Scientist: One helix of the target carries a glycine, which leaves an opening where a side chain would normally stand. The target is a DUF3572 domain-containing protein, possibly just one domain of it.

Target sequence: MRQDEAEVIGVQALGWIAAKDDLLDVFMGSSGVGLDMMRENAQDPEFLASVLDFLCLDDAWVTEFCESHDLPTDRPMRARQALPGGQQVHWT

Starting nanobody: QVQLQESGGGLVQAGGSLRLSCAASGNIDGNWWMGWYRQAPGKEREFVAGILLPYPEYADSVKGRFTISRDNAKNTVYLQMNSLKPEDTAVYYCAALDFRTFIRYWGQGTQVTVSS

Predicted complex (target, then binder):
Amino acid sequence: MRQDEAEVIGVQALGWIAAKDDLLDVFMGSSGVGLDMMRENAQDPEFLASVLDFLCLDDAWVTEFCESHDLPTDRPMRARQALPGGQQVHWT
Amino acid sequence: QVQLQESGGGLVQAGGSLRLSCAASGNIDGNWWMGWYRQAPGKEREFVAGILLPYPEYADSVKGRFTISRDNAKNTVYLQMNSLKPEDTAVYYCAALDFRTFIRYWGQGTQVTVSS
């Protein structure tokens, strides 16, 4: 999956969460509102990665999101892997 | 300090069309989520459509009939409502969300009435 495709899925997931008051509250608590993220906005790939990490915590959320967007249920995790921090890289 | 002003509601016959507008004042841009909710008498408020950047989302009940769009230069979101049905009758509320503060802002609501 290309990173630009993964960013689209990340933005769609963020918008899906934002539409659901209860889920938005849970995301706010898990994201650590007020953390020193460089930019917490829809155009920041690191922020979008955190959105997909959150979505993927619960199989029911993944299923509902994918059904509403006509996506295979493996797409959110594949998108996460194409965003920053999706693969661990060790430097020595 | 964001204020939302809705316009474009009214009375329309079934099968007709309306376009709602929501103008936002303050420091708002494409990074903010904007959307529409509606509440019919005796029912809970329900999501209608939302947009984040150019990517829209719709409730199943309005897919294919409603289109959300956004003019970032005017900080305005639109809801084009086509093929209106009596069950679309409700007060429509504009909403905006800043992901840095998680503060959600609401407009005052605009009445849409669809007569059969």

Colleague: That is the target's Gly15, numbering each chain sequentially rather than by an antibody scheme. Every structure and outcome here is computed, with no measured affinity behind it.

Scientist: The first step mutates the binder's tyrosine 55 to glutamine in CDR2 and leucine 97 to alanine in CDR3. What happens?

Colleague: The modelled interface deteriorates sharply, and no reliable pose emerges. Tyr55 normally rests on the target's Val8 and Val11, and Leu97 on its Ala18 and Leu24. Both replacements offer less hydrophobic surface, a plausible cause.

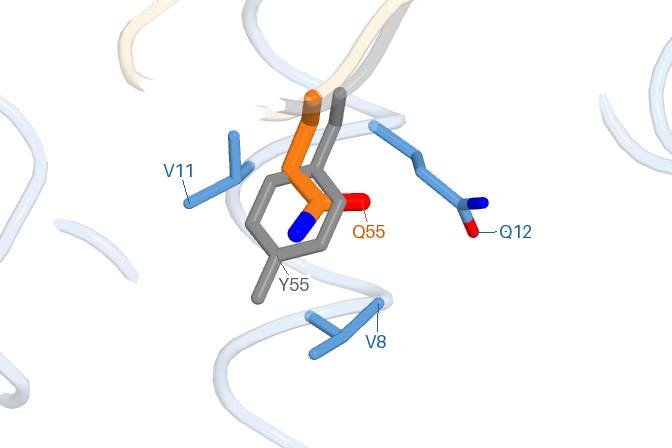
Tyrosine 55 to glutamine by the target's Val8, Val11 and Gln12, with the old side chain gray, the new orange and target residues blue. Here and below, any dashes link polar atoms that lie close in one sampled model; the description keeps to bonds found in a majority of the models.

Scientist: What about phenylalanine 99 to valine and arginine 104 to methionine, both in CDR3?

Colleague: The variant is much less likely to bind, by the model, which cannot place it confidently. Valine shortens a side chain lying against the target's Leu14, Ala18 and Phe47. Methionine can replace neither Arg104's salt bridge to target Asp21 nor its hydrogen bond to the Ala18 backbone.

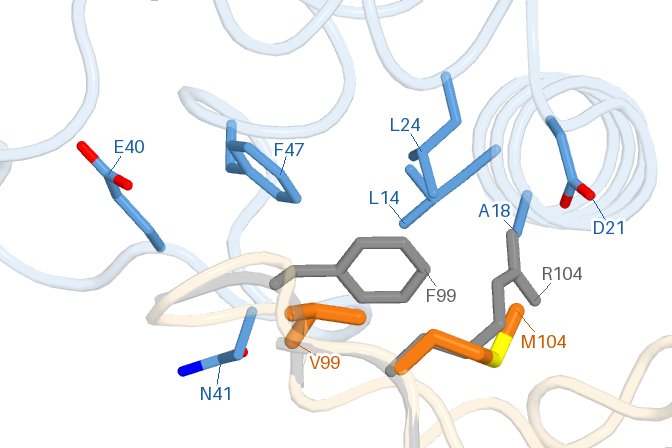
Phenylalanine 99 to valine and arginine 104 to methionine, overlaid on the earlier pose near target Leu14, Ala18 and Asp21.

Scientist: And tryptophan 33 to phenylalanine in CDR1, with phenylalanine 99 to leucine?

Colleague: This is predicted to bind more tightly and becomes the baseline. Phe33 still covers the target's Gly15, Ala18 and Ala19, though without tryptophan's backbone hydrogen bond, while Leu99 touches only its Leu14. The binder's Gly30 and Asn31 gain hydrogen bonds to target Gln43 and Ala42. Perhaps the smaller side chains let CDR1 settle differently.

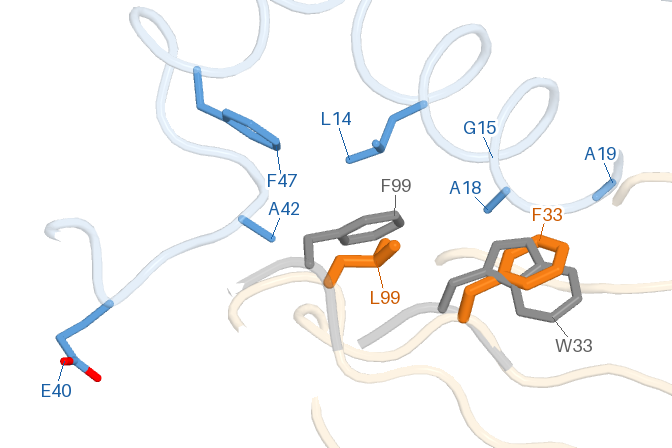
Tryptophan 33 to phenylalanine and phenylalanine 99 to leucine, by target Leu14, Gly15, Ala18 and Ala19.

Scientist: Next, leucine 52 to isoleucine in CDR2, leucine 97 to alanine and arginine 104 to leucine?

Colleague: They are predicted to diminish binding greatly, leaving no dependable pose. Leu52 sits on the target's Val11, Leu14 and Gly15, whereas Leu97 only grazes the target. Leucine at 104 cannot pair with target Asp21, though that is only one suspect.

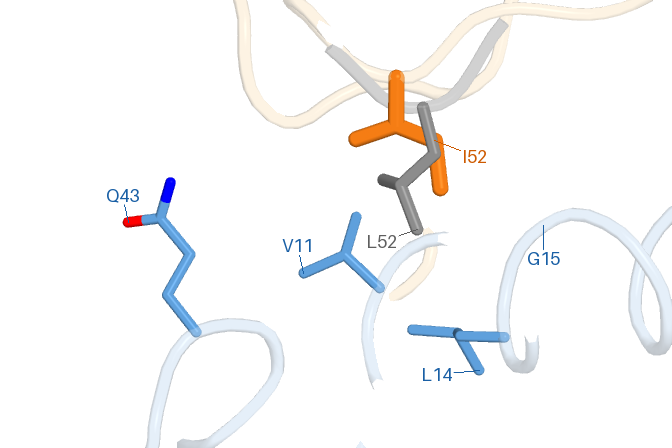
Leucine 52 to isoleucine beside target Val11, Leu14 and Gly15.

Scientist: Suppose leucine 52 to isoleucine comes with arginine 100 to threonine and phenylalanine 102 to isoleucine in CDR3?

Colleague: The modelled interface deteriorates badly. Ile52 misses the target's Gly15, and Thr100 meets its Arg39 in a loop that Arg100 only brushes. Phe102 lies on target Leu24, Phe27, Met28 and Val33, but isoleucine reaches just Leu24 and Met38, suggesting it covers that greasy patch poorly. Both new CDR1 hydrogen bonds also disappear.

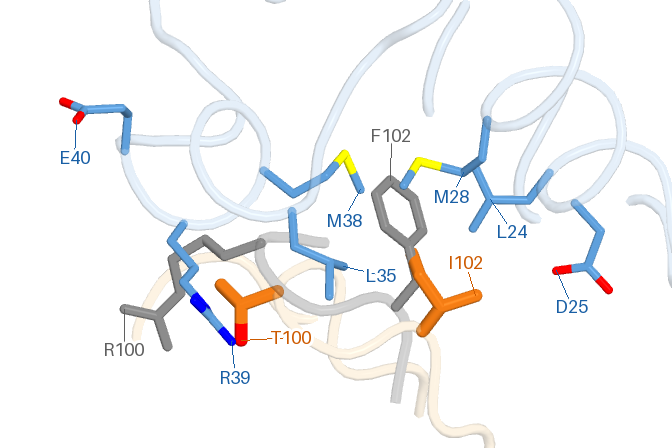
Phenylalanine 102 to isoleucine and arginine 100 to threonine, near target Leu24, Met28, Met38 and Arg39.

Scientist: How about leucine 52 to glutamine with leucine 97 to isoleucine?

Colleague: That pair is predicted to bind far more weakly. Ile97 contacts the target's Leu24, but Gln52 keeps only its Val11, giving up Leu14 and Gly15. A polar amide probably suits this nonpolar surface poorly.

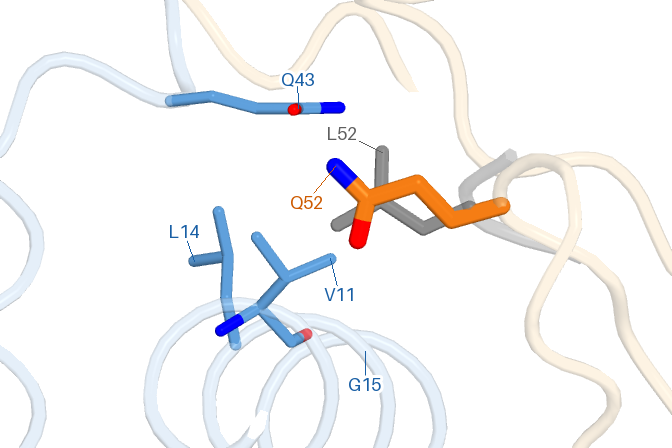
Leucine 52 to glutamine by target Val11, Leu14 and Gly15.

Scientist: Glycine 30 to serine in CDR1, with leucine 99 to phenylalanine?

Colleague: Binding is much less likely, by the model. Ser30 loses glycine's backbone hydrogen bond to target Gln43. Phe99 reaches the target's Ala18 and Ala42 as well as Leu14, so touching more residues does not guarantee a better prediction.

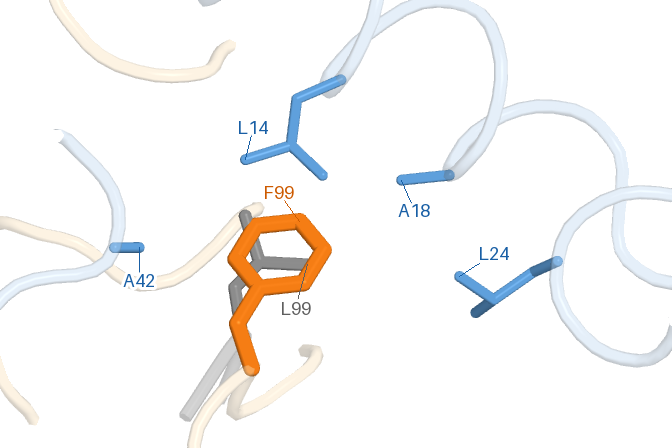
Leucine 99 to phenylalanine among target Leu14, Ala18 and Ala42.

Scientist: What of phenylalanine 33 to glutamine and phenylalanine 102 to valine?

Colleague: The modelled interface deteriorates. Gln33 hydrogen-bonds to the target's Gly15 backbone but gives up the ring's packing there and on Ala18 and Ala19. Val102 retains target Leu24 and Met28, losing Phe27 and Val33. One hydrogen bond apparently does not repay two lost rings.

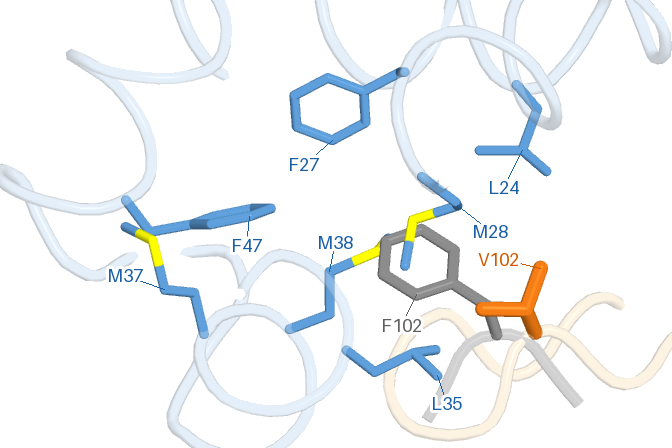
Phenylalanine 102 to valine near target Leu24, Phe27 and Met28.

Scientist: Now glycine 30 to serine, with leucine 52 to phenylalanine and leucine 53 to valine in CDR2?

Colleague: Together they are predicted to boost binding, giving a new baseline. Phe52 covers the same target residues as leucine, Val11, Leu14 and Gly15, and its flat ring may fill the opening over the glycine better. Val53 trades a backbone hydrogen bond to target Gln43 for contact with Val11, and Ser30 only skims Gln43. Serine is evidently tolerated here, which casts some suspicion on Phe99 in the earlier pairing.

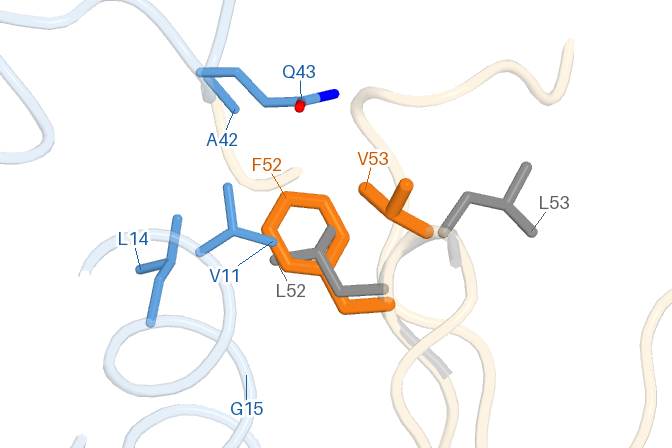
Leucine 52 to phenylalanine and leucine 53 to valine, by target Val11, Leu14, Gly15 and Gln43.

Scientist: Then valine 53 to threonine, tyrosine 55 to tryptophan and phenylalanine 102 to leucine?

Colleague: The design is predicted to bind much more weakly. Positions 53 and 55 both let go of the target's Val11, although Trp55 keeps its Val8 and Gln12. Leu102 holds target Met28 but not Leu24 or Phe27. Two hydrophobic patches thin out at once, and either could be responsible.

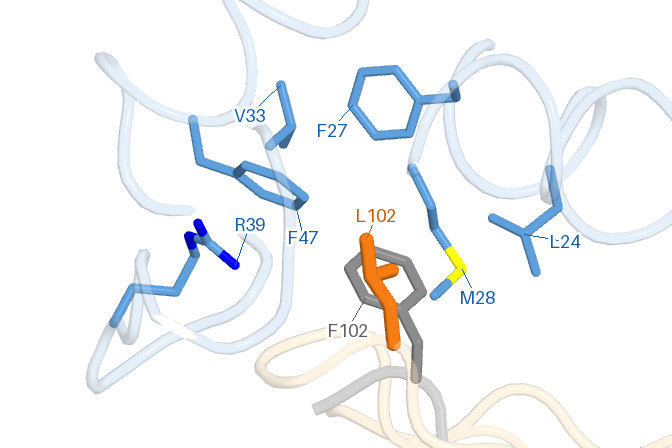
Phenylalanine 102 to leucine by target Leu24, Phe27 and Met28.

Scientist: What about reverting phenylalanine 33 to tryptophan and phenylalanine 52 to leucine?

Colleague: The modelled interface deteriorates markedly. Both positions keep their contacts, and Trp33 regains its hydrogen bond to target Gly15. However, the binder's Val53 leaves target Val11, and its Glu57 leaves Gly15 and Ala19. That hints at a shifted CDR2, though the contacts hardly explain so large a drop.

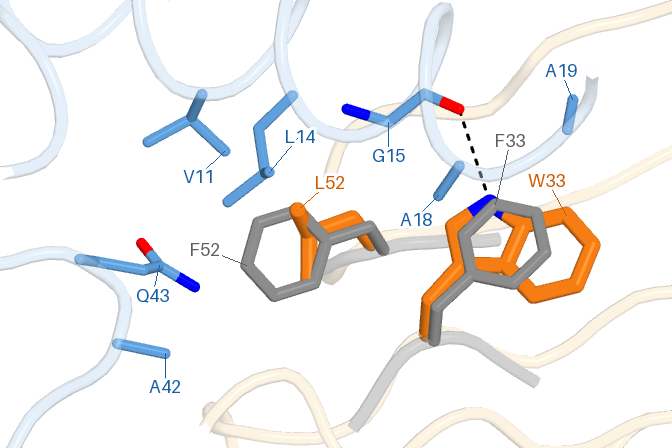
Phenylalanine 33 to tryptophan and phenylalanine 52 to leucine, around target Val11, Gly15 and Ala19.

Scientist: And phenylalanine 33 to tyrosine, with glutamate 57 to leucine in CDR2?

Colleague: By the model, binding becomes far less likely, with no trustworthy pose. Glu57 lies along the target's Gly15, Trp16 and Ala19 and hydrogen-bonds to its His69, which leucine's side chain cannot do. Tyrosine's hydroxyl might also crowd the helix.

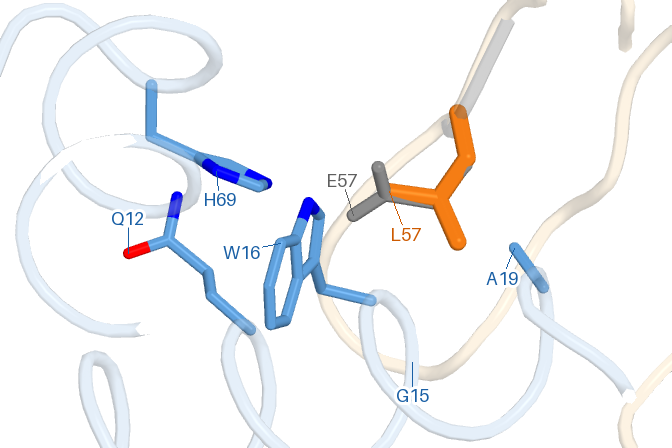
Glutamate 57 to leucine, overlaid on the earlier pose near target Trp16, Ala19 and His69.

Scientist: Valine 53 to alanine, tyrosine 55 to tryptophan and phenylalanine 102 to glutamate?

Colleague: These are predicted to diminish binding severely, and the pose is uncertain. Two mutations alter side chains resting on the target's Val11. The third puts a charge where the ring meets its Leu24, Phe27 and Met28, and burying a carboxylate there would probably be costly.

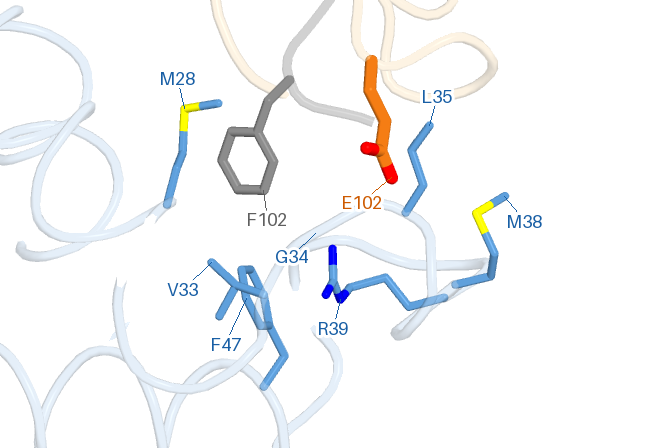
Phenylalanine 102 to glutamate, overlaid on the earlier pose near target Met28, Val33 and Met38.

Scientist: What follows from phenylalanine 52 to methionine, valine 53 to arginine and phenylalanine 102 to tyrosine?

Colleague: A large deterioration of the modelled interface. Met52 loses the target's Gly15, Arg53 moves from its Val11 to Gln43, and Tyr102 exchanges its Phe27 for Val33. A new salt bridge from framework Arg45 to target Asp21 does not rescue the design, perhaps because the helix is less well covered.

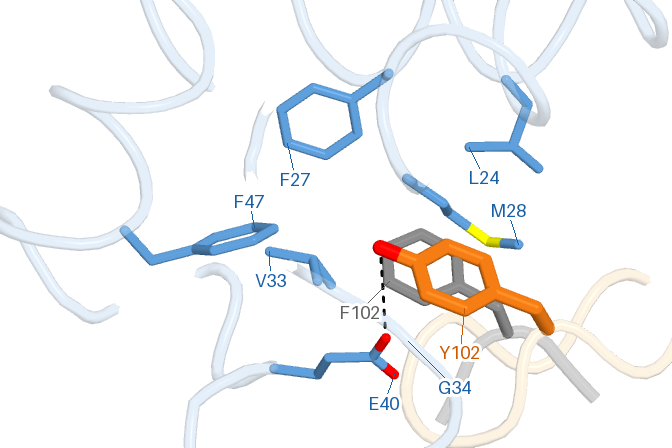
Phenylalanine 102 to tyrosine among target Leu24, Phe27, Met28 and Val33.

Scientist: Within CDR3, leucine 99 to valine, arginine 100 to leucine and arginine 104 to glutamate?

Colleague: Predicted binding is far weaker, with no convincing placement. The baseline residues contact the target's Leu14, its Arg39 and Glu40, and its Asp21, respectively. Removing two positive charges and adding a negative one near these acidic residues plausibly turns attraction into repulsion.

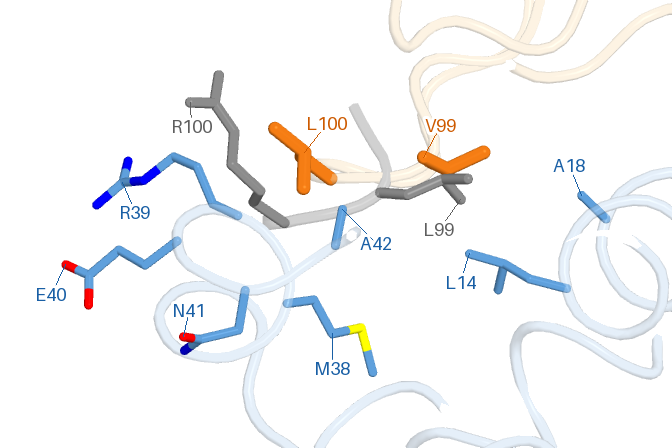
Leucine 99 to valine and arginine 100 to leucine, by target Leu14, Arg39 and Glu40.

Scientist: Asparagine 31 to phenylalanine in CDR1, plus phenylalanine 52 to valine?

Colleague: The model makes this much less likely to bind. Phe31 touches the target's Leu14, Ala42 and Gln43 but forfeits asparagine's hydrogen bond to the Ala42 backbone. Val52 reaches only target Val11, and the binder's Phe33 also slips off Gly15, seemingly leaving the glycine poorly covered.

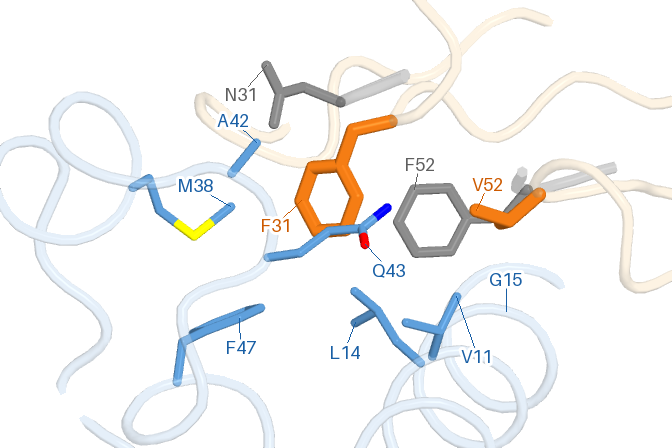
Asparagine 31 to phenylalanine and phenylalanine 52 to valine, near target Val11, Leu14, Ala42 and Gln43.

Scientist: And phenylalanine 52 to valine with arginine 104 to valine?

Colleague: The modelled interface deteriorates steeply, and no pose is credible. Valine is probably too short at 52 to span the target's Val11, Leu14 and Gly15, and at 104 it has no charge for its Asp21.

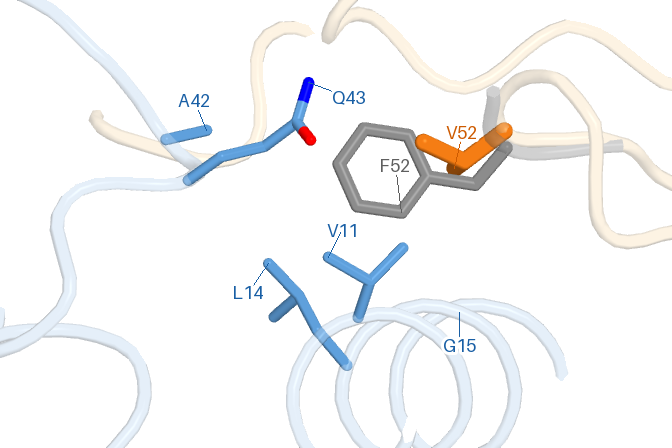
Phenylalanine 52 to valine, overlaid on the earlier pose by target Val11, Leu14 and Gly15.

Scientist: What about tryptophan 32 to tyrosine in CDR1 and proline 54 to glycine in CDR2?

Colleague: The modelled interface improves, and both mutations are kept. Neither position touches the target consistently, before or after, and the only gain is the binder's Val53 meeting target Gln43. Glycine may free CDR2 to settle, but the contacts explain little.

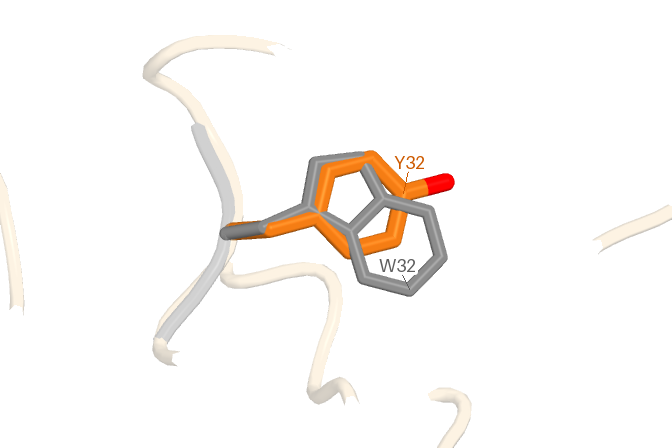
Tryptophan 32 to tyrosine, with no target residue close enough to draw.

Scientist: Which design comes out best overall?

Colleague: That one, carrying Ser30, Tyr32, Phe33, Phe52, Val53, Gly54 and Leu99. It has a confidently modelled interface and is predicted to bind far more tightly than the start.

Its sequence is: QVQLQESGGGLVQAGGSLRLSCAASGNIDSNYFMGWYRQAPGKEREFVAGIFVGYPEYADSVKGRFTISRDNAKNTVYLQMNSLKPEDTAVYYCAALDLRTFIRYWGQGTQVTVSS

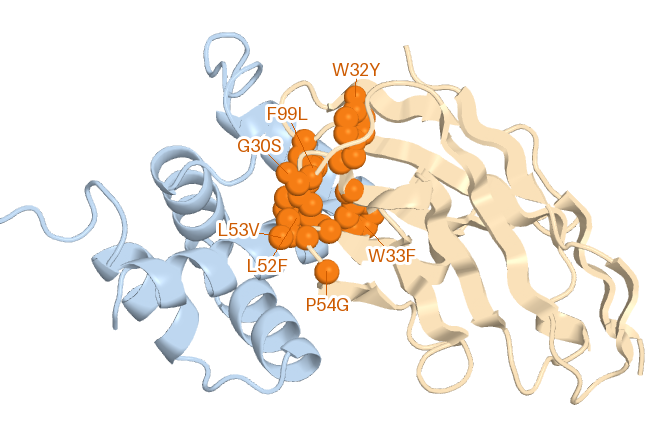
The final complex, target pale blue and binder pale orange, with side chains that differ from the start as orange spheres.

Scientist: So what does this target want from a binder?

Colleague: Mutations always come in groups here, so individual preferences are inferences. The predictions favor hydrophobic cover around the target's Gly15, from the binder's Phe33 and Phe52, with Val53 and Tyr55 on target Val11, Leu99 on Leu14 and framework Phe47 on Ala19. They also favor a phenylalanine at 102 for the target's Leu24, Phe27 and Met28.

Around that core, they favor polar partners: binder Asn31 for the target's Ala42 backbone, Glu57 for its His69, Arg100 along its loop around Glu40, and Arg104 for its Asp21. They disfavor small or polar replacements at 52 and 102, extra bulk at 33 and 99, and above all losing Arg104, since every variant without it lacks a reliable pose.